Engineer: The target is a DUF3906 domain-containing protein from Bacilli.

Target sequence: MKEFKITYFFDEEHYIRRFIHIESQEKAEELIQSEREQYITFTDSRGIYHELHTSNVRVIQISEYHRVDKSKKTVN

Starting nanobody, numbered sequentially along the chain: EVQLVESGGGVVQPGRSLRLSCAASGFTISDYEMHWVRQAPGKGLEWIGYIYWKRIREYNPSLKSLVTISRDDSTNTLYLQMNSLRAEDTAIYYCAKLFLEELLGGYPSEDTYWGKGTLVTVSS

Structure prediction before any mutation:
């Protein structure tokens, strides 16, 4: 299983970000294709529950997300 | 490969304005969240804001009226405009290629990069 970052852009000013675990880039793309023209639901990394209709999304970007297991910088 | 180089820091008088630059190489800045973060002497990191995509901009609410983030895609350069500078704005200013989720307690990724910073000193 690999981690992928998906970004749903609704317009030039608004987006929703989703993280998924799936076998490959090909499988991630197949998932996105299967979700066209329907409601999808998920809870993001901040615990916010989303419902969105994919027909309202203008651009979807998918890329593999590579975590590191080291110390992180955080802000106040 | 990926490099972020801040410039434009220095000593400025209170009440003046200053624009910082961040020259990026090794990637196209419009494809990523580009953040400004500062660290005052003896303090922790303070997030200033970011620019992303076409027209997405978000700012730290406490700084929103004092700063503006912009970029020039043709030169691959990120900017921070600061107005009405105060002594408390004295800090090292960093640009960073990262995701907001990483700053909010997420784990960094191997695609996370920070510049070396540029020092701004606000002094009479």
């Amino acid at each position: 299983m690999k981690e992928f970052k998906i970004t749903y852009f609704f317009d030039e000013e608004h987006y929703i970000r989703r993280f998924i675990h799936i076998e490959s880039q090909e499988k991630a793309e197949e998932l996105i294709q299967s979700e066209r023209e329907q409601y999808i639901t998920f809870t993001d990394s901040r615990g916010i529950y989303h419902e969105l209709h994919t027909s309202n999304v203008r651009v979807i970007q998918i890329s593999e997300y590579h975590r590191v297991d080291k110390s992180k910088k955080t802000v106040n | 490969e990926v490099q972020l180089v801040e410039s434009g820091g220095g000593v400025v008088q209170p009440g003046r304005s200053l624009r910082l630059s961040c020259a990026a190489s090794g990637f196209t800045i419009s494809d990523y969240e580009m953040h400004w973060v500062r660290q005052a002497p003896g303090k922790g990191l303070e997030w200033i804001g970011y620019i992303y995509w076409k027209r997405i901009r978000e700012y730290n609410p406490s700084l929103k009226s004092l700063v503006t983030i912009s970029r020039d895609d043709s030169t691959n350069t990120l900017y921070l405009q600061m107005n009405s500078l105060r002594a408390e704005d004295t800090a090292i200013y960093y640009c960073a290629k990262l995701f907001l989720e990483e700053l909010l307690g997420g784990y960094p990724s191997e695609d996370t990069y920070w510049g070396k910073g540029t020092l701004v000193t606000v002094s009479s």

Analyst: All the structures and binding outcomes here are computational estimates, and none has been measured.

Engineer: Suppose the binder takes the substitution Lys54Asn. What happens to binding?

Analyst: Predicted binding decreases. Lys54, in CDR2, rests against target Glu12, and with asparagine the complex has no reliable pose. A positive side chain may suit that acidic neighbour better. The starting design remains the template.

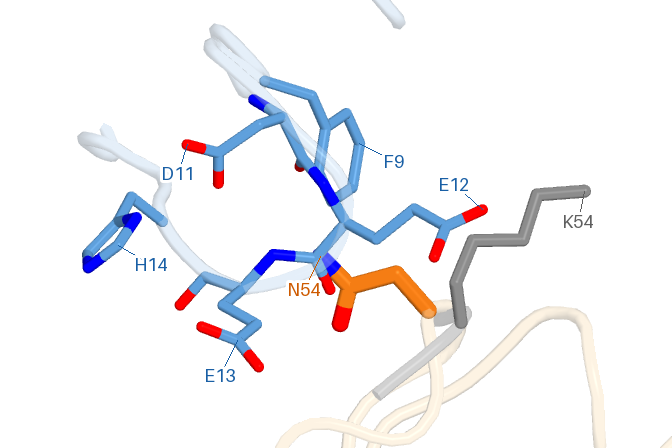
Lys54Asn laid onto the template's pose near target Asp11, Glu12 and Glu13, with the old side chain gray, the new one orange and target residues blue. Each close-up shows one of several predicted models, with close polar atoms joined by dashes; a bond that most other predictions lack is treated as absent in the text.

Engineer: Is Pro108Glu a neutral change as far as binding goes?

Analyst: No, it's predicted to be beneficial. This CDR3 position keeps its backbone hydrogen bond with target Val68 but stops packing against Val68 and Lys72. Binder Tyr107 trades a backbone hydrogen bond to target Tyr65 for contact with Arg67, while binder Glu33 and Leu45 reach target Tyr15 and Thr74, respectively. Removing the rigid proline may let the loop settle differently. This variant becomes the template.

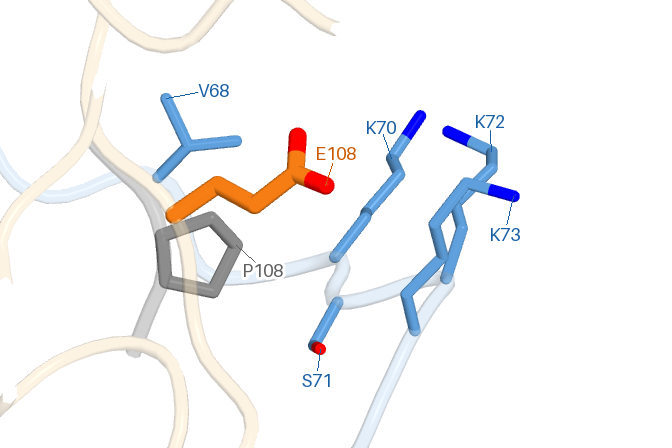
Pro108Glu beside target Val68, Ser71 and Lys72.

Engineer: Relative to the template, is the Glu101Arg variant a tighter or a looser binder?

Analyst: Looser, by prediction. In CDR3, Glu101 forms a salt bridge with target Arg17 and a hydrogen bond with Ser45. Arginine instead pairs with target Glu3 and lies against Phe19 and Ser45, and binder Glu33 loses its bond to target Tyr15. The new pairing apparently fails to make up for taking an acidic partner from Arg17.

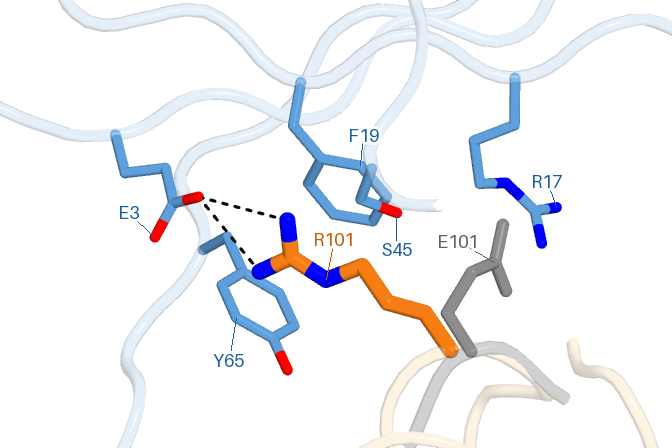
Glu101Arg among target Glu3, Arg17, Phe19 and Ser45.

Engineer: Up, down or flat: how does Glu102Asp/Leu103Arg/Tyr107Phe affect binding?

Analyst: Sharply down in the prediction. In the template's CDR3, Glu102 hydrogen-bonds to target Tyr65, Leu103 touches target Val75, and Tyr107 hydrogen-bonds to target Arg67. A shorter acid, a charge beside valine and a missing hydroxyl could each hurt, but the variant cannot be placed confidently.

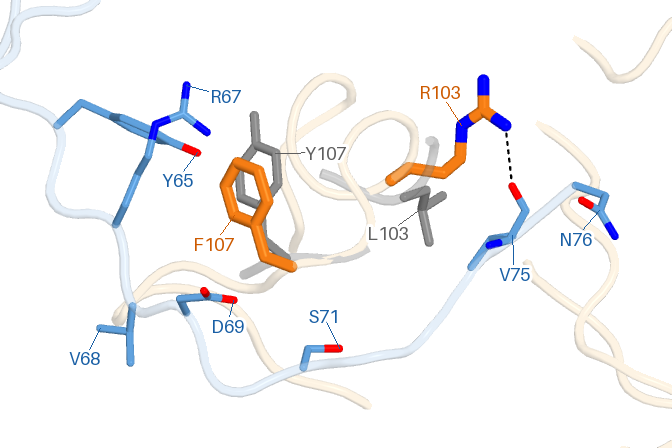
Tyr107Phe and Leu103Arg with target Tyr65, Arg67 and Val75.

Engineer: What consequence does Glu33Asp/Lys54Thr/Ile56Phe have for binding?

Analyst: Computed binding becomes much weaker, with no trustworthy pose. Glu33 in CDR1 links to target Tyr15 and Arg17 in the template, Lys54 meets target Glu12, and Ile56 in CDR2 nestles against target Phe9, Glu13 and Tyr15. Reach, charge and bulk change together, so the cause is unresolved.

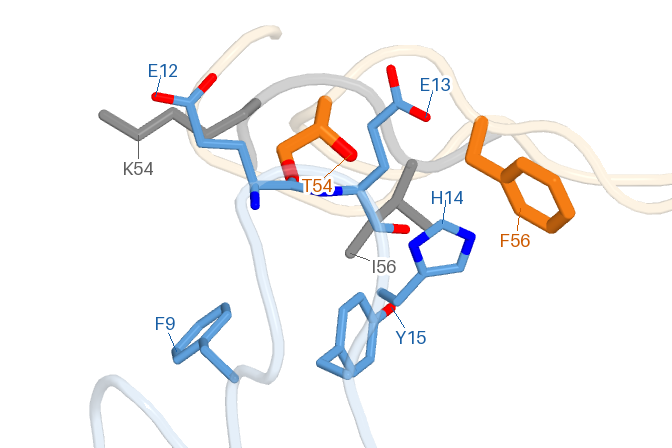
Ile56Phe and Lys54Thr with target Phe9, Glu12, Glu13 and Tyr15.

Engineer: If Lys54Gly/Gly106Leu/Tyr107Phe goes in, what happens to binding?

Analyst: It is expected to decrease greatly. The variant removes the lysine beside target Glu12 and the hydroxyl of Tyr107, and enlarges CDR3's Gly106, whose backbone bonds to target Ser71. Leucine might restrict that loop, though there is no dependable structure to confirm it.

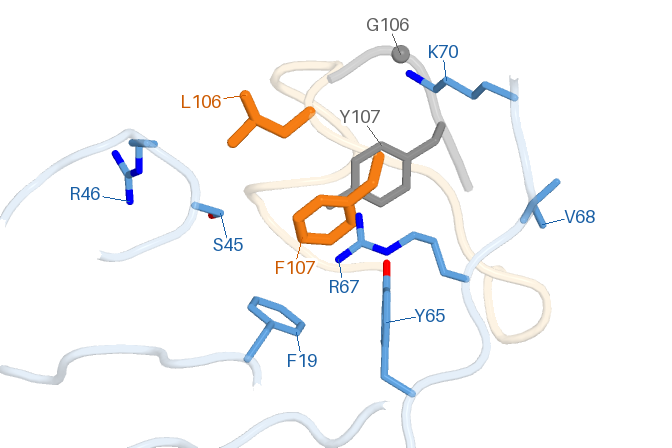
Tyr107Phe and Gly106Leu near target Arg46, Tyr65 and Arg67.

Engineer: Is Trp53Tyr neutral for binding?

Analyst: Yes, about neutral as modelled. This CDR2 ring still packs against target Phe9 and Glu12 but no longer reaches Val59, which suggests that contact is dispensable. The template keeps tryptophan.

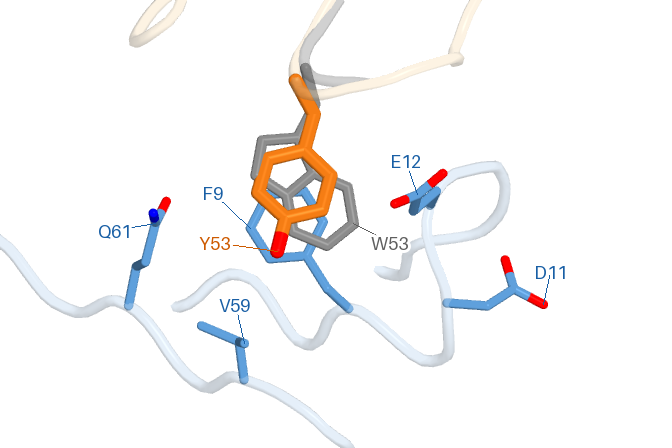
Trp53Tyr beside target Phe9, Glu12 and Val59.

Engineer: Is Trp53Pro/Glu108Thr/Glu110Asp tighter or looser than the template?

Analyst: Far looser in the prediction, and its placement is uncertain. Proline removes the aromatic ring from beside target Phe9. In the template's CDR3, Glu108 and Glu110 pair their backbones with target Val68 and His66, so either loop, or both, could be disturbed.

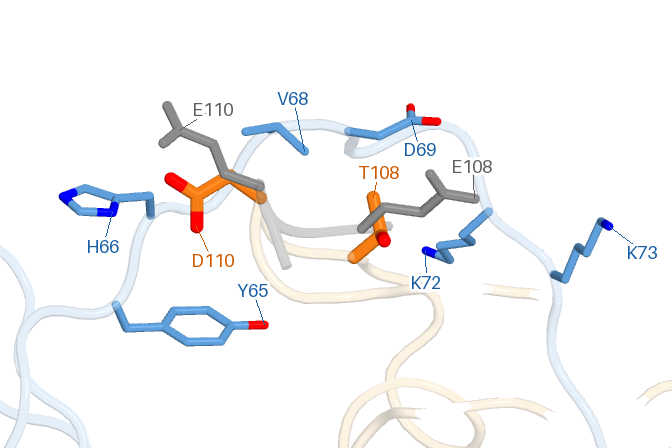
Glu108Thr and Glu110Asp near target His66 and Val68.

Engineer: Does Gly105Leu send binding up, down or leave it flat?

Analyst: Essentially flat, as computed. Gly105 in CDR3 has no consistent partner, whereas leucine touches target Ser45. Binder framework residue Leu45 meanwhile loses target Val75, possibly offsetting the gain. The template is unchanged.

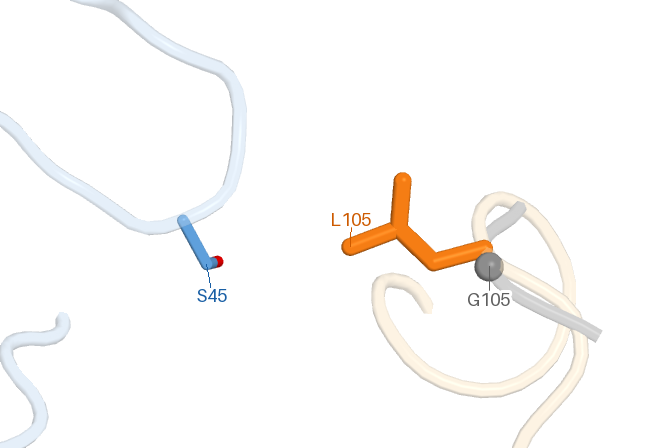
Gly105Leu beside target Ser45.

Engineer: What does Trp53Tyr/Glu102Asp/Ser109Gly do to binding?

Analyst: Predicted binding becomes much weaker, and no convincing pose emerges. The template's Glu102 and Ser109 both engage target Tyr65, by hydrogen bonding and packing, respectively. Since Trp53Tyr alone is tolerated, suspicion falls on the CDR3 substitutions, without separating them.

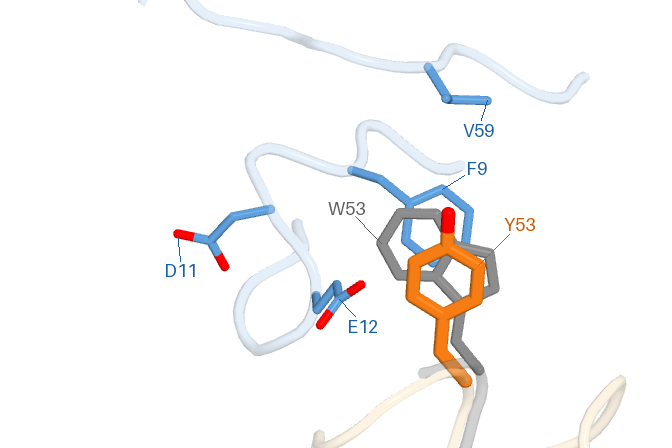
Trp53Tyr in this variant, with target Phe9, Glu12 and Val59.

Engineer: Say we introduce Glu33Gly/Tyr52Asp/Glu101Pro. What happens?

Analyst: Modelled binding decreases steeply, leaving no reliable pose. All three original residues bond to target Arg17, the glutamates through salt bridges and CDR2's Tyr52 through a hydrogen bond. Tyr52 also covers target Phe9 and Tyr15. Dismantling this network is a plausible cause.

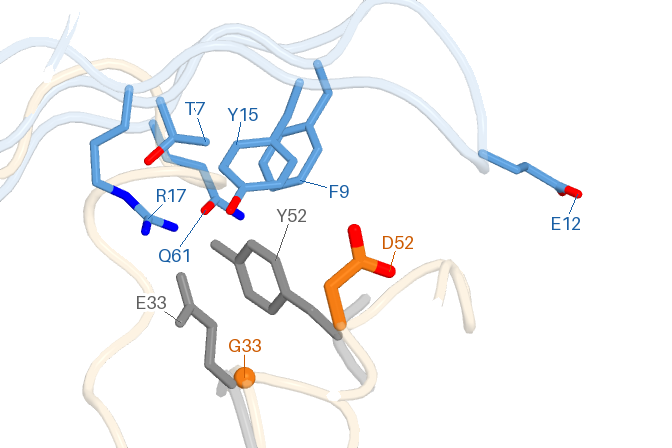
Tyr52Asp and Glu33Gly laid onto the template's pose, near target Phe9, Tyr15 and Arg17.

Engineer: Is Glu101Tyr a neutral substitution?

Analyst: No, it's predicted to be detrimental. Tyrosine leans on target Phe19 but gives up the bonds to Arg17 and Ser45. Binder Glu33 also loses its bond to target Tyr15, and binder Trp47 its contact with target Val75. As with arginine, touching Phe19 seems a poor exchange for the acid.

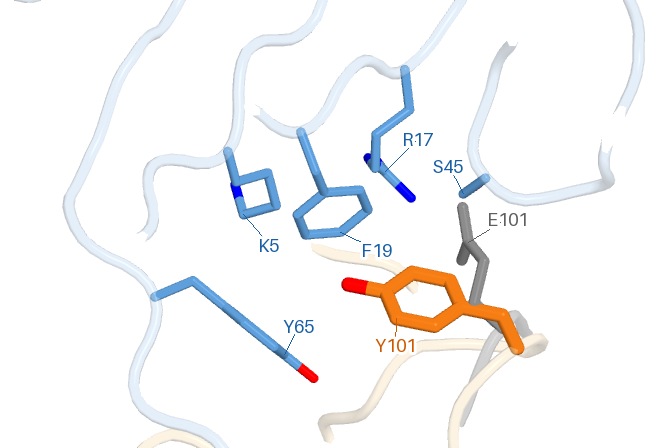
Glu101Tyr among target Arg17, Phe19 and Ser45.

Engineer: Does Arg55Tyr/Phe99Gln/Glu108Met bind more tightly or more loosely than the template?

Analyst: More loosely, by prediction. In CDR2, Tyr55 keeps the backbone bond to target Glu12 but lacks arginine's salt bridges to Glu12 and Glu13. In CDR3, Gln99 adds hydrogen bonds to target Lys5 and Arg17 while losing Tyr65, and Met108 preserves the backbone bond to target Val68. Binder Leu45 also leaves target Thr74 and Val75. The lost salt bridges may contribute, but their effect isn't isolated.

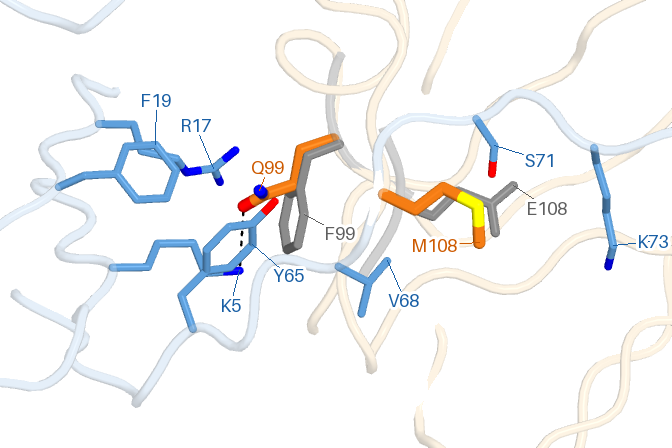
Glu108Met and Phe99Gln with target Lys5, Arg17, Tyr65 and Val68.

Engineer: Up, down or flat for Gly106Ala/Tyr107Asn/Ser109Asp?

Analyst: Computed binding is far down. In the template, this CDR3 stretch holds target Ser71, Tyr65 and Arg67. Losing the ring, restricting the glycine or adding a charge could each unseat it, but the variant's structure is too uncertain to tell.

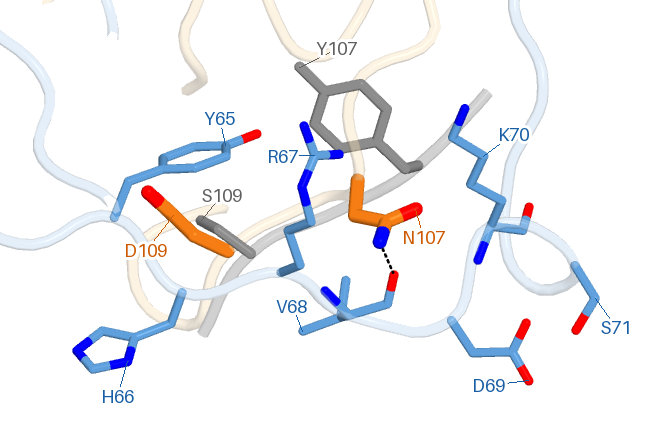
Tyr107Asn and Ser109Asp near target Tyr65, His66 and Arg67.

Engineer: What consequence does Arg55His have?

Analyst: Predicted binding becomes weaker. Histidine still touches target Glu12 and Glu13 and hydrogen-bonds to Glu12, with the backbone bond intact, but both salt bridges disappear. Together with the tyrosine variant, this suggests the acidic loop prefers a positive charge here.

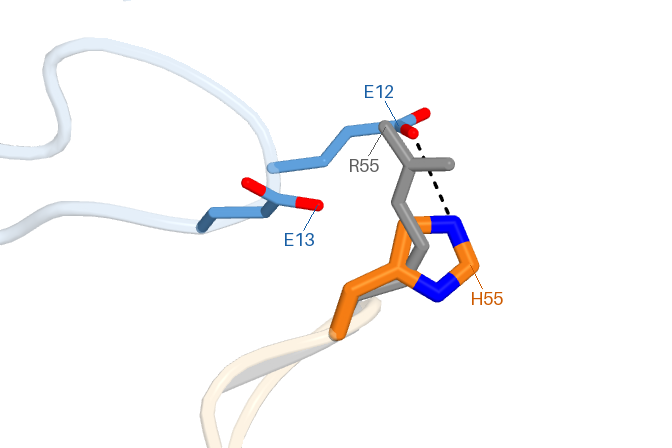
Arg55His beside target Glu12 and Glu13.

Engineer: What happens to binding with Trp53Tyr/Phe99Asp/Glu101Arg?

Analyst: It is predicted to increase. Where Phe99 only packs against target Lys5, Arg17 and Tyr65, Asp99 forms salt bridges with Lys5 and Arg17. Tyr53 keeps target Phe9 and Glu12, and Arg101 again leaves target Arg17 for Glu3. Separately, Trp53Tyr is neutral and Glu101Arg unfavorable, so Asp99 probably drives the gain in this combination, perhaps by supplying the acid that Arg17 loses. All three substitutions enter the template.

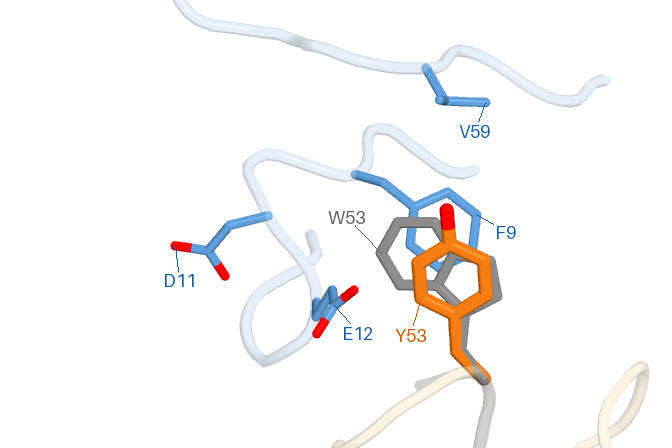
Trp53Tyr in this combination, with target Phe9, Asp11, Glu12 and Val59.

Engineer: Is Arg101Glu/Gly105Leu/Glu110Ile neutral as far as binding goes?

Analyst: No, it's modelled as beneficial. The restored Glu101 gives up target Glu3 and joins binder Asp99 in pairing with target Arg17. Leu105 touches target Ser45, and Ile110 retains the backbone bond and packing with target His66. Binder Asp99 gains packing against target Lys5, while binder Glu102 loses packing against target Tyr65. The extra salt bridge is a reasonable explanation, though no single substitution can be credited. This becomes the template.

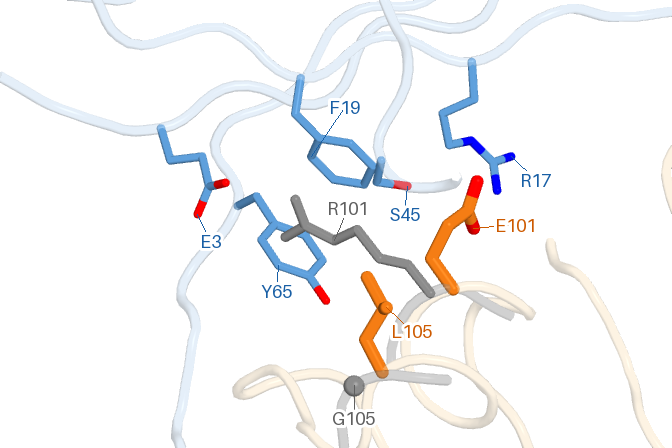
Arg101Glu and Gly105Leu with target Glu3, Arg17, Phe19 and Ser45.

Engineer: Against that template, is Ile56Phe tighter or looser?

Analyst: Much looser, according to the prediction. Isoleucine touches target Glu13 and Tyr15, and phenylalanine adds Phe9, Glu12 and His14. Binder Glu33 regains its bond to target Tyr15, yet Glu101 loses its salt bridge with target Arg17, and Asp99 its packing against target Lys5. The bulky ring may shift the binder, gaining local contact at CDR3's expense.

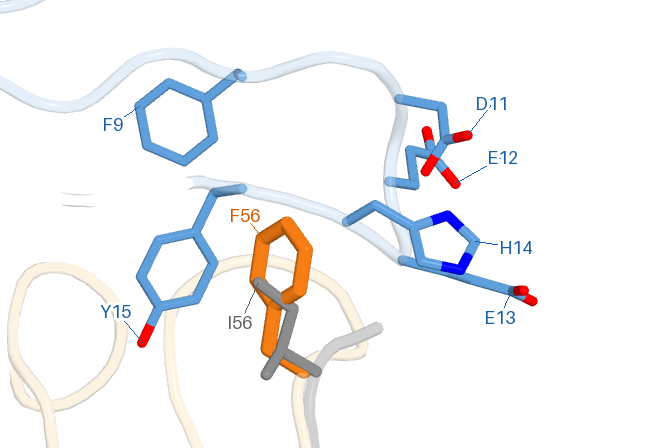
Ile56Phe among target Phe9, Glu12, Glu13, His14 and Tyr15.

Engineer: Up, down or flat: how does Tyr53His/Leu104Asp/Tyr107Val affect binding?

Analyst: Down, as computed. His53 keeps target Glu12 but loses Phe9, and Val107 only grazes target Tyr65 and Arg67. In CDR3, Asp104 turns a packing contact with target Arg46 into a salt bridge, and binder Glu33 and Glu102 recover contacts with target Tyr15 and Tyr65. Losing the tyrosines' packing may outweigh those gains. The template stays.

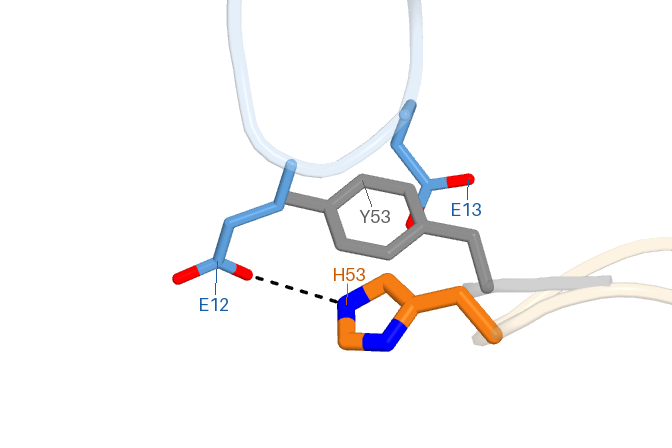
Tyr53His near target Glu12 and Glu13, with the template laid onto the variant's pose.

Engineer: Which design comes out best overall?

Analyst: The one carrying Trp53Tyr/Phe99Asp/Gly105Leu/Pro108Glu/Glu110Ile. It is predicted to bind far better than the starting design, with moderate confidence in the modelled interface.

Its sequence: EVQLVESGGGVVQPGRSLRLSCAASGFTISDYEMHWVRQAPGKGLEWIGYIYYKRIREYNPSLKSLVTISRDDSTNTLYLQMNSLRAEDTAIYYCAKLDLEELLLGYESIDTYWGKGTLVTVSS

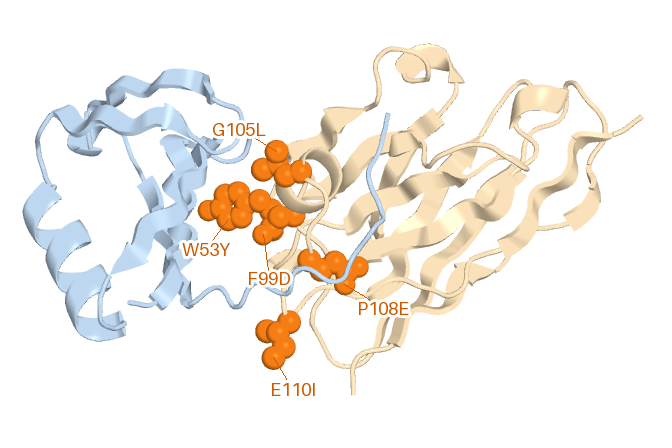
The whole final complex, with the target pale blue, the binder pale orange and side chains that differ from the start as orange spheres.

Engineer: What does this target want from a binder?

Analyst: The predictions favor matching its charged patches. Target Lys5 and Arg17 suit acids: binder Asp99 pairs with both, while Glu33 and Glu101 add salt bridges to Arg17. The target's acidic loop at Glu12 and Glu13 suits binder Lys54 and Arg55.

They also favor aromatic packing, with binder Tyr52 against target Phe9 and Tyr15, tyrosine or tryptophan at 53 against Phe9, and binder Tyr107 against target Tyr65 and Arg67. Binder Glu102 and Ser109 engage that same Tyr65. The evidence for 52, 102, 107 and 109, as for 33, comes only from combined substitutions. Binder positions 108 and 110 bond through their backbones to target Val68 and His66, with glutamate preferred over proline at 108 and isoleucine accommodated at 110.

The predictions argue against phenylalanine in place of binder Ile56, removing the positive charge at 54 or 55, and dropping the acid at 101 without one at 99. Added contacts are not enough in themselves, and they appear to be a poor bargain when target Arg17 loses an acidic partner in return.